The target was the terminase small subunit protein from Alphaproteobacteria.

Target sequence: MAAERPTLFSETLAAEICRRLADGELLCDICRPTRMPSRDTVRRWQNENGPFRGQYAVARDQQADALAEEAVHIARNAEAGTVSMCKLQIETIKWLTAKIAPKRYGEKAVPEAAPAEASIGDAIEKGRERVARLRMGGG

Starting nanobody (VHH) binder, numbered sequentially along the chain: QVQLQESGGGLVQAGGSLRLSCAASGNTRSIPFMGWYRQAPGKEREFVAGIISGDTRYADSVKGRFTISRDNAKNTVYLQMNSLKPEDTAVYYCAALTFKPINLYWGQGTQVTVSS

A model of the two together, with the target as the first chain:
Amino acid sequence: MAAERPTLFSETLAAEICRRLADGELLCDICRPTRMPSRDTVRRWQNENGPFRGQYAVARDQQADALAEEAVHIARNAEAGTVSMCKLQIETIKWLTAKIAPKRYGEKAVPEAAPAEASIGDAIEKGRERVARLRMGGG
Amino acid sequence: QVQLQESGGGLVQAGGSLRLSCAASGNTRSIPFMGWYRQAPGKEREFVAGIISGDTRYADSVKGRFTISRDNAKNTVYLQMNSLKPEDTAVYYCAALTFKPINLYWGQGTQVTVSS
Repeated sequence: MAAERPTLFSETLAAEICRRLADGELLCDICRPTRMPSRDTVRRWQNENGPFRGQYAVARDQQADALAEEAVHIARNAEAGTVSMCKLQIETIKWLTAKIAPKRYGEKAVPEAAPAEASIGDAIEKGRERVARLRMGGG
Repeated sequence: QVQLQESGGGLVQAGGSLRLSCAASGNTRSIPFMGWYRQAPGKEREFVAGIISGDTRYADSVKGRFTISRDNAKNTVYLQMNSLKPEDTAVYYCAALTFKPINLYWGQGTQVTVSS
């Protein structure tokens, strides 16, 4: 029999997803086998199940904390001969951390990303204002 | 624990195109980041393009000309390089960031030379 992906909420699968996220696995990799729900199904479970939504958020925060701690470790142990490579590694880790936990690490003002993110946010807002003016007759 | 193999480098005339590929093998259980860096003679290695969960970033010098993509089933990242310029001449390195352990792995590099 061909196996079908689960679509009904399962506490067992939800817990597995959260544990594996906290261990650093990507949702796309977790969801690849057909015994696991699709990514869209996981999104729906979050929308429909408040306890799971909370557990999922905690797992993502744990991922981000582990990455932040590793970045600090790399910075503390950098030596003169490895500084430039350590910088590349730290910059990549910072991007991943901000992607995983944007509210938590964006709120803590990750220095190198803030000006670029502000510029992107400004461009989006200017676009929204332009569209609003066109709909309201130039306002 | 992760090995990266680049391919697709070579000599191309200015304005031309190349497509780089990089396949990850070994323990590929969790690779949240894959990307491309480059190093020209006498310069430090610099970021070119990267991808995390479909979200992409590019160095300003390559925006609009280079496109990164990733095939998760094959654990392979691609860099489509269009409108190549002599200043794009460098060794291009594939990189992958793993989780547990958190580590950045590098390929051995592939030479891209753009002649005018």

All structures and outcomes were computed by structure prediction, and none was measured in an assay.

## Mutant 1

In the S30T mutant, the predicted interaction with the target was strengthened. Ser30, in the binder's CDR1 loop, had hydrogen-bonded to the backbone of target Gly24, whereas Thr30 packed against Gly24 and Glu25. The added methyl group probably fitted this target loop well enough to outweigh losing that bond and the contact between binder Trp106 and target Leu88. The mutant became the current lead.

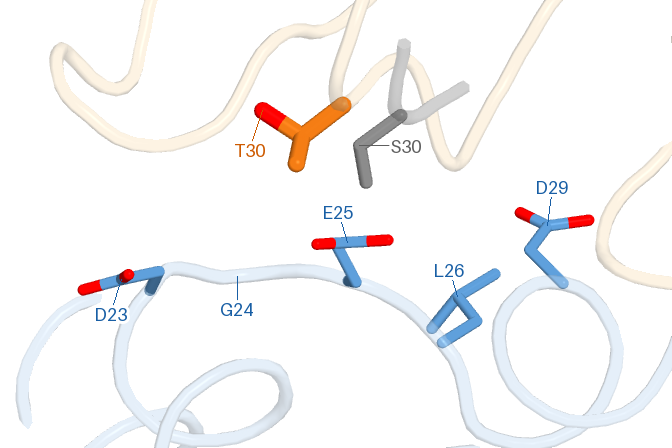
S30T beside target Gly24 and Glu25, with the old side chain in gray, the new one in orange and target residues in blue. The close-ups each come from a single predicted structure, whose polar contacts are dashed; the discussion ignores those that don't recur across predictions.

## Mutant 2

The predicted affinity conferred by G50A/T56N/F99Y trailed that of the current lead by a wide margin. In CDR3, Phe99 had rested against target Asp23, Gly24, Gln63 and Leu67, while CDR2 residues Gly50 and Thr56 only grazed target Trp95. The mutant could not be placed reliably on the target, leaving the cause unresolved, and was discarded.

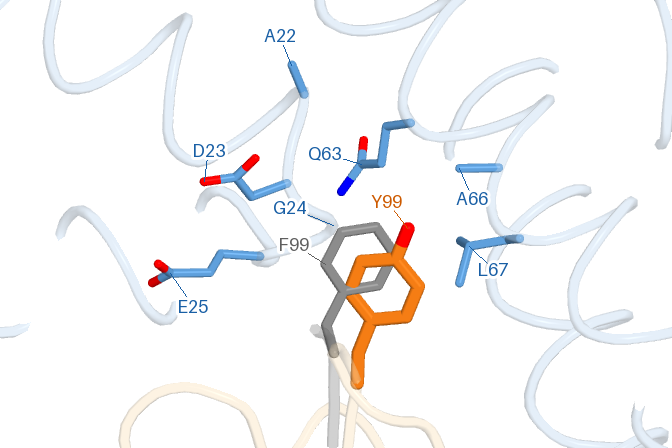
F99Y with target Asp23, Gly24, Gln63 and Leu67.

## Mutant 3

The model suggested that P32I/F33Y left affinity far lower than before. In CDR1, Pro32 had contacted target Leu26 and Leu96, and Phe33 had contacted target Thr92 and Trp95. No dependable binding mode emerged. Removing proline can loosen a loop, and a tyrosine hydroxyl can be costly to bury, but neither edit was isolated. The current lead was retained.

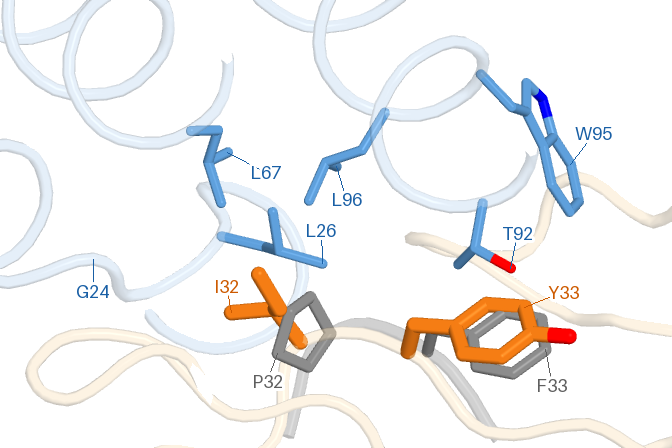
P32I/F33Y near target Leu26, Thr92, Trp95 and Leu96.

## Mutant 4

With F33H/R57Q on the binder, computed affinity decreased sharply relative to the current lead. Phe33 and CDR2 residue Arg57 had both lain against target Trp95. Smaller polar side chains may have covered its indole ring less well, although the new complex was too uncertain to show this. Neither edit was kept.

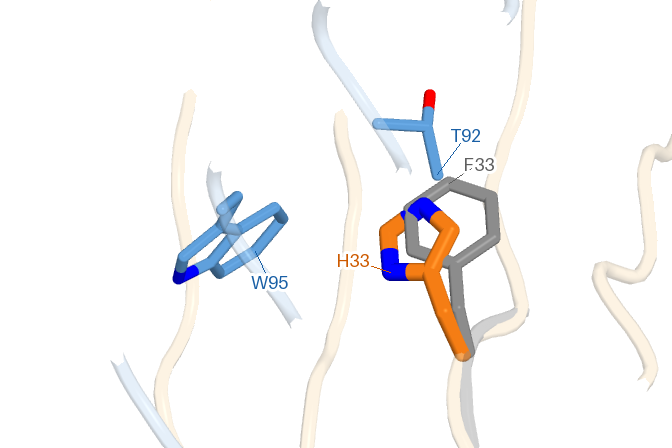
F33H, overlaid on the earlier design's pose, with target Thr92 and Trp95.

## Mutant 5

P32W/G50V appeared to impair predicted binding severely and was set aside. Both edits added bulk, one where binder Pro32 met target Leu26 and Leu96, the other where binder Gly50 brushed target Trp95. Crowding or an altered loop shape was a plausible cause, but no trustworthy structure was obtained to distinguish them.

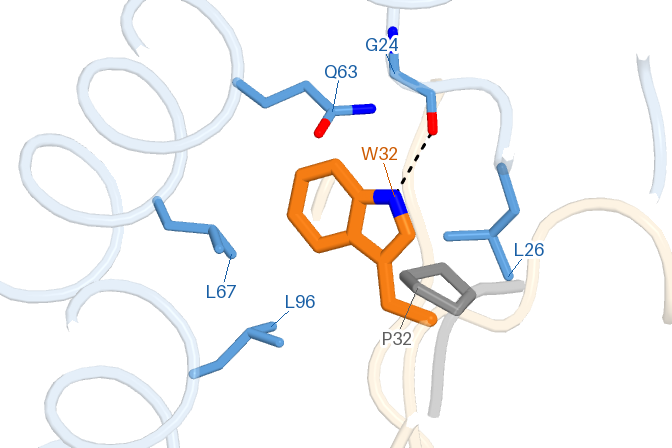
P32W among target Gly24, Leu26, Leu67 and Leu96.

## Mutant 6

In the S53I/D55Q/L97N mutant, the modelled interaction was greatly weakened. In CDR2, Ser53 had touched target Cys28, and Asp55 had formed a salt bridge with target Lys99. CDR3 residue Leu97 had packed against target Thr92, Ile93 and Leu96. The mutant's placement was uncertain, but removing the charge or putting an amide on a largely nonpolar surface could each have contributed. The current lead was unchanged.

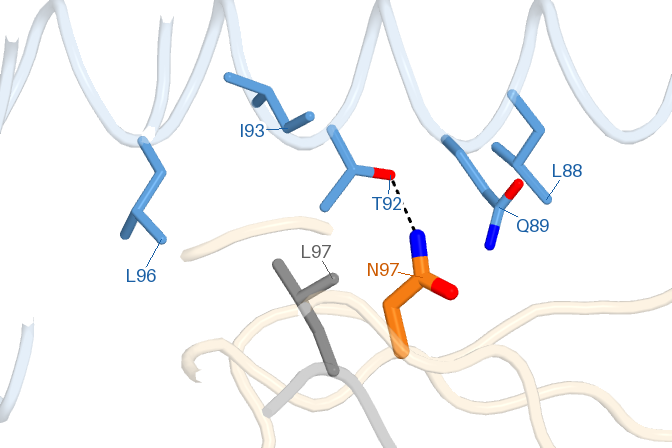
L97N with target Thr92, Ile93 and Leu96.

## Mutant 7

The affinity predicted for R57L/L97V/I102Q fell far short of that of the current lead. Binder Arg57 had contacted target Trp95, while CDR3 residues Leu97 and Ile102 together covered a helical surface including target Ala66, Leu67, Ile93 and Leu96. Shortening one aliphatic side chain and making the other polar may have eroded this packing, though no reliable complex was available to confirm it. The edits were dropped.

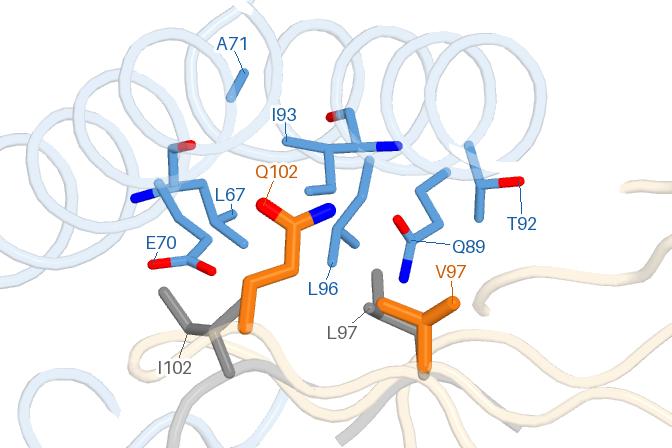
L97V/I102Q, superimposed on the earlier design's pose, near target Leu67, Glu70, Ile93 and Leu96.

## Mutant 8

The model indicated that R29E/S53D/L104V left affinity much lower than before. CDR1 residue Arg29 had lacked a consistent target partner, whereas binder Ser53 had met target Cys28 and CDR3 residue Leu104 had met target Gln89. These modest contacts did not explain so large a loss, and the mutant's orientation was unresolved. It was not carried forward.

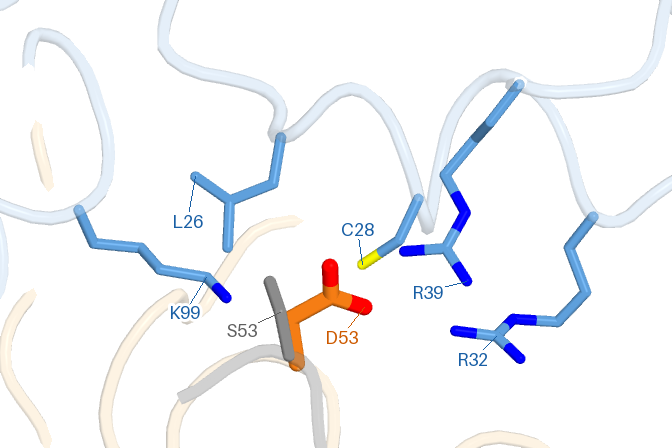
S53D, laid onto the earlier design's pose, with target Leu26, Cys28, Arg32 and Arg39.

## Mutant 9

With I52Y/L104F on the binder, predicted affinity increased greatly relative to the current lead. In CDR2, Tyr52 kept the contacts of isoleucine with target Trp95 and Leu96, reached Leu26, Lys99 and Ile100, and hydrogen-bonded to Arg60. Binder Phe104 extended from target Gln89 to Thr92 and Ile93. The aromatic rings probably filled space left open by the aliphatic residues, although their shares were not separated.

Elsewhere, framework Glu44 gained a hydrogen bond to target Ser84. Binder Pro32 and Leu97 lost their packing against target Leu26 and Thr92, respectively, and binder Asp55 lost its salt bridge to target Lys99. This mutant became the current lead.

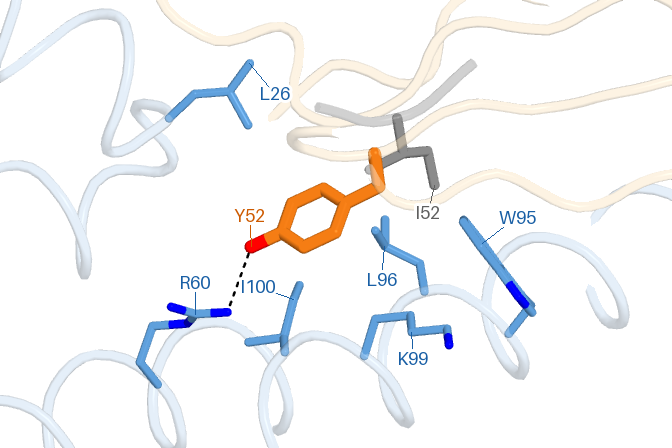
I52Y surrounded by target Leu26, Arg60, Trp95, Leu96, Lys99 and Ile100.

## Mutant 10

P32I/S53E/G54D appeared to improve modelled binding. Where binder Pro32 had made only glancing contacts, Ile32 packed against target Gly24, Leu26, Leu67 and Leu96. Binder Ser53 had skimmed target Leu26, but Glu53 lay along Leu26, Leu27 and Cys28 and hydrogen-bonded to the backbone of the latter two. Both Glu53 and Asp54, at a previously unengaged CDR2 position, formed salt bridges with target Arg39, suggesting better charge complementarity. All three edits entered the current lead, including P32I, which had fared differently alongside F33Y in an earlier background.

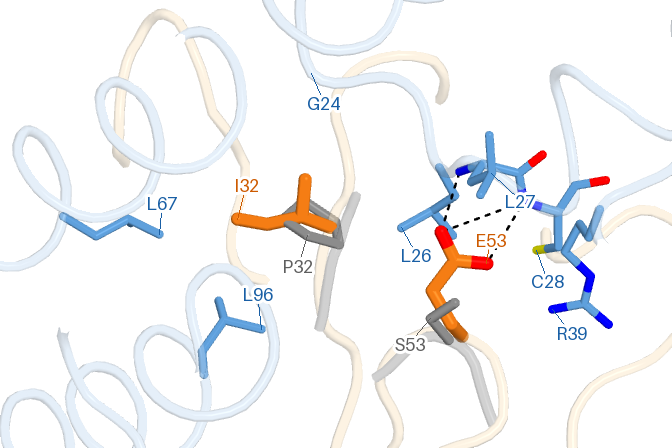
P32I/S53E with target Leu26, Leu27, Cys28, Arg39 and Leu67.

## Mutant 11

In the F33I/Y52K/K100R mutant, the computed interaction was severely weakened. Binder Phe33 and Tyr52 had both packed against target Trp95, and CDR3 residue Lys100 had paired with target Asp23. Because arginine preserves that charge, removing the aromatic rings seemed the likelier cause, but no well-defined complex supported the inference. The current lead stood.

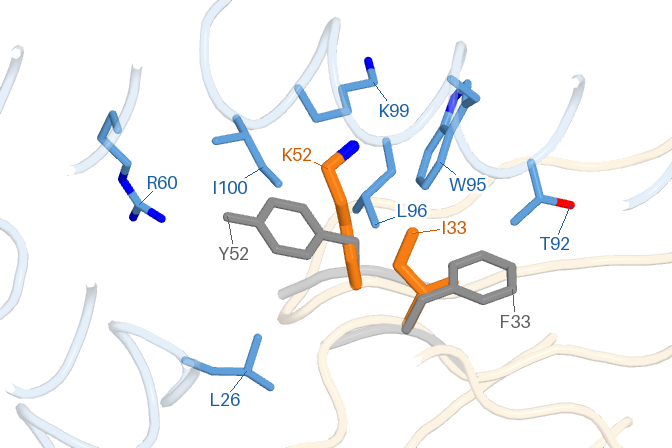
F33I/Y52K, overlaid on the earlier design's pose, near target Arg60, Thr92, Trp95 and Leu96.

## Mutant 12

The modelled affinity conferred by E53W lay far below that of the current lead. Binder Trp53 retained only the packing against target Cys28, giving up that against Leu26 and Leu27, the backbone hydrogen bonds and the Arg39 salt bridge. This single edit suggested that a bulky neutral ring was a poor substitute for a flexible side chain ending in a carboxylate. Glu53 was retained.

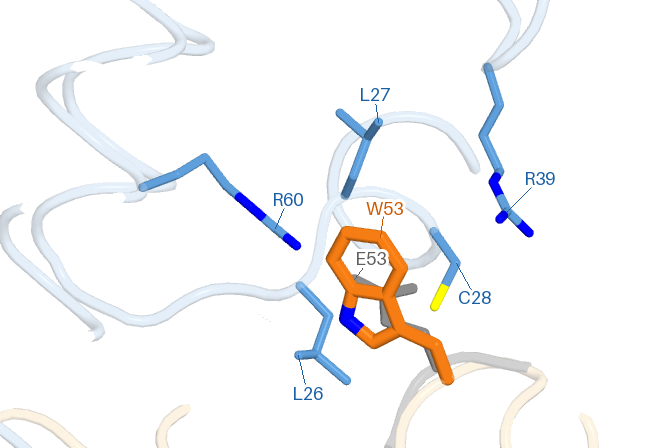
E53W beside target Leu26, Leu27, Cys28 and Arg39.

## Mutant 13

The model suggested that F33K/Y52W left affinity far lower than before, and neither edit was kept. Lysine introduced a charge where binder Phe33 had covered target Thr92 and Trp95. Tryptophan was larger than binder Tyr52 and lacked its hydroxyl, the likely partner of target Arg60. Either change could have been responsible, and the bound arrangement remained undetermined.

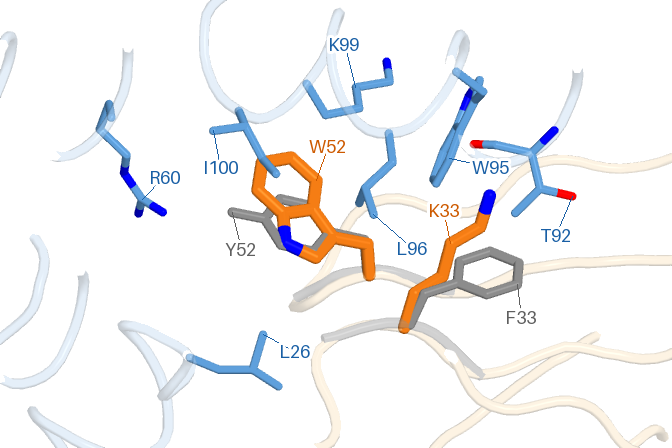
F33K/Y52W, superimposed on the earlier design's pose, with target Arg60, Thr92 and Trp95.

## Mutant 14

With E53L on the binder, expected affinity decreased relative to the current lead. Leu53 still contacted target Leu26 and Cys28 but lost the backbone hydrogen bonds and the Arg39 salt bridge. New packing between binder Leu97 and target Leu96 did not compensate, and the edit was discarded. The penalty was smaller than with tryptophan, perhaps because leucine was easier to accommodate.

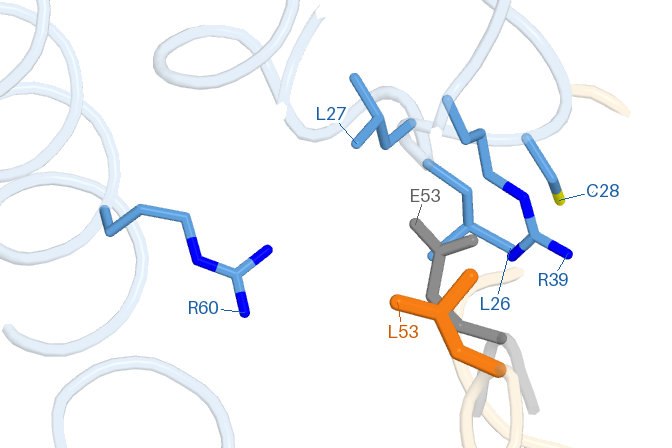
E53L near target Leu26, Cys28 and Arg39.

## Mutant 15

E53S/D54G appeared to impair predicted binding. Restoring these starting residues removed the backbone hydrogen bonds and the salt bridges to target Arg39. Binder Ser53 only brushed target Leu26, and Gly54 had no persistent partner. Because binder Ile32 remained, the result implied that the acidic pair made its own contribution, and it stayed in the current lead.

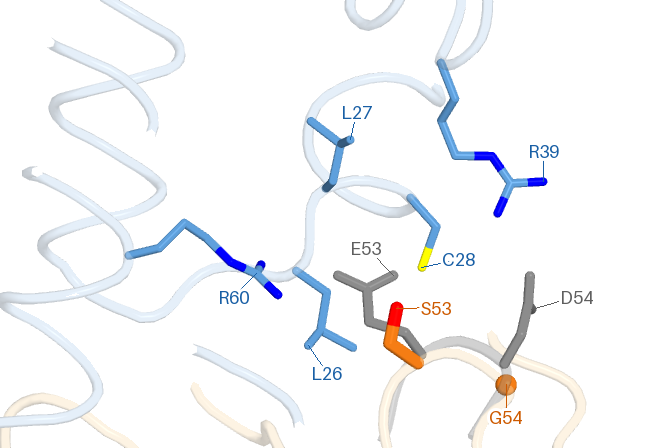
E53S/D54G with target Leu26, Leu27, Cys28 and Arg39.

## Mutant 16

In the D54I/F99Y mutant, the predicted interaction was essentially preserved. Binder Ile54 lost the salt bridge to target Arg39, while binder Glu53 gained one with target Arg60. Like phenylalanine, Tyr99 lay against target Gly24, Gln63 and Ala66, but it engaged Asp23 in place of Leu67. Binder Asp54 thus seemed more dispensable than Glu53, although the edits could have offset each other. The current lead was not replaced.

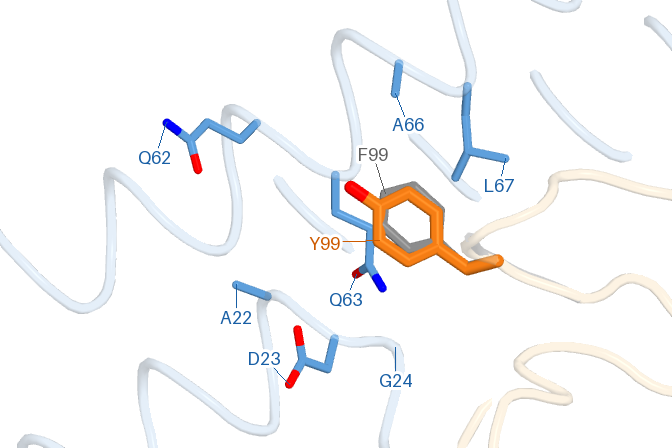
F99Y among target Asp23, Gly24, Gln63, Ala66 and Leu67.

## Mutant 17

The computed affinity conferred by T98R/K100S exceeded that of the current lead, and both CDR3 edits were adopted. Neither threonine nor arginine at position 98 engaged the target consistently. Ser100 gave up the salt bridge from lysine to target Asp23, leaving only marginal contact. Binder Leu97 gained packing against target Leu67, while binder Glu44 lost packing against target Ser84. These contacts did not readily explain the improvement.

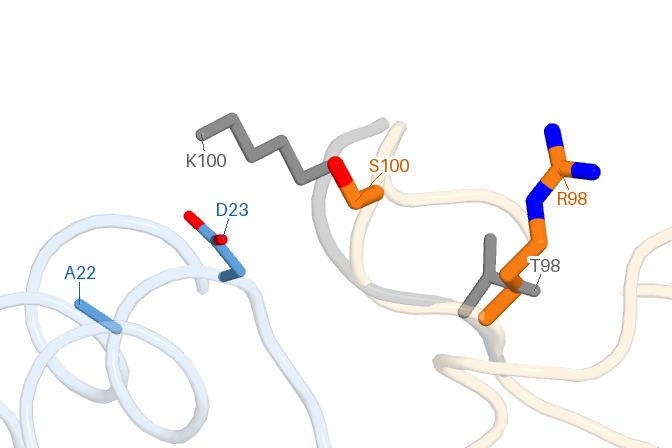
T98R/K100S with target Ala22 and Asp23.

## Mutant 18

The model indicated that F33L/G50R/L97F left affinity lower than before. Binder Leu33 kept the contacts of phenylalanine with target Thr92, Trp95 and Leu96. Arg50, replacing a glycine that scarcely reached the target, packed against Thr92 and Trp95 and hydrogen-bonded to the former. Binder Phe97 added target Ile93 and Leu96 to its Leu67 contact, and binder Ile32 shifted from Leu67 to Leu96. The broader contacts did not account for the decline, which might have reflected crowding or loss of the ring at position 33. The edits were not kept.

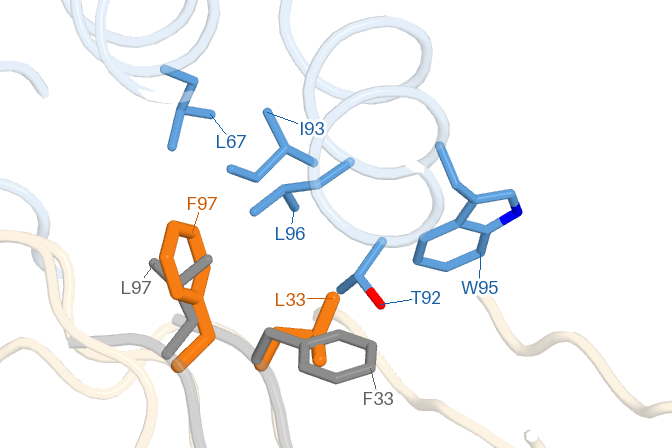
F33L/L97F near target Leu67, Thr92, Ile93, Trp95 and Leu96.

## Final design and target preferences

The best design was mutant 17, which carried S30T/P32I/I52Y/S53E/G54D/T98R/K100S/L104F and was predicted to bind far better than the starting nanobody.

Final sequence: QVQLQESGGGLVQAGGSLRLSCAASGNTRTIIFMGWYRQAPGKEREFVAGIYEDDTRYADSVKGRFTISRDNAKNTVYLQMNSLKPEDTAVYYCAALRFSPINFYWGQGTQVTVSS

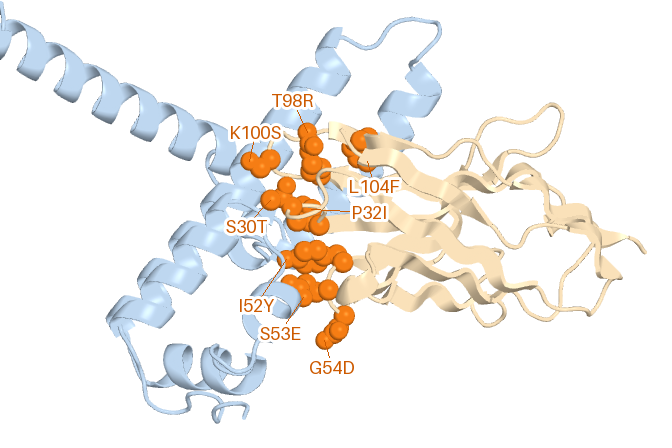
The final complex, with the target in pale blue, the binder in pale orange and side chains differing from the start as orange spheres.

The predictions favored aromatic coverage of the target's helical surface from Gln89 to Ile100, supplied by binder Phe33, Tyr52 and Phe104, with Tyr52 also hydrogen-bonding to target Arg60. Nonpolar binder residues Ile32, Leu97, Phe99 and Ile102 gathered around target Leu67, and Thr30 suited the target loop at Gly24. Framework residues Tyr37, Arg45 and Trp106 covered the target's Met85 and Leu88 patch but were never varied.

The clearest polar preference was for glutamate at binder position 53, which reached both target Arg39 and the backbone of Leu27 and Cys28. The salt bridges from binder positions 54 and 100 seemed dispensable, at least with the accompanying edits.

The predictions disfavored hydrophobic replacements for binder Glu53, especially tryptophan. Every mutant that replaced binder Phe33, Gly50, Tyr52, Arg57 or Leu97 also fared worse, but always alongside other edits, so these positions warranted caution without being shown individually essential.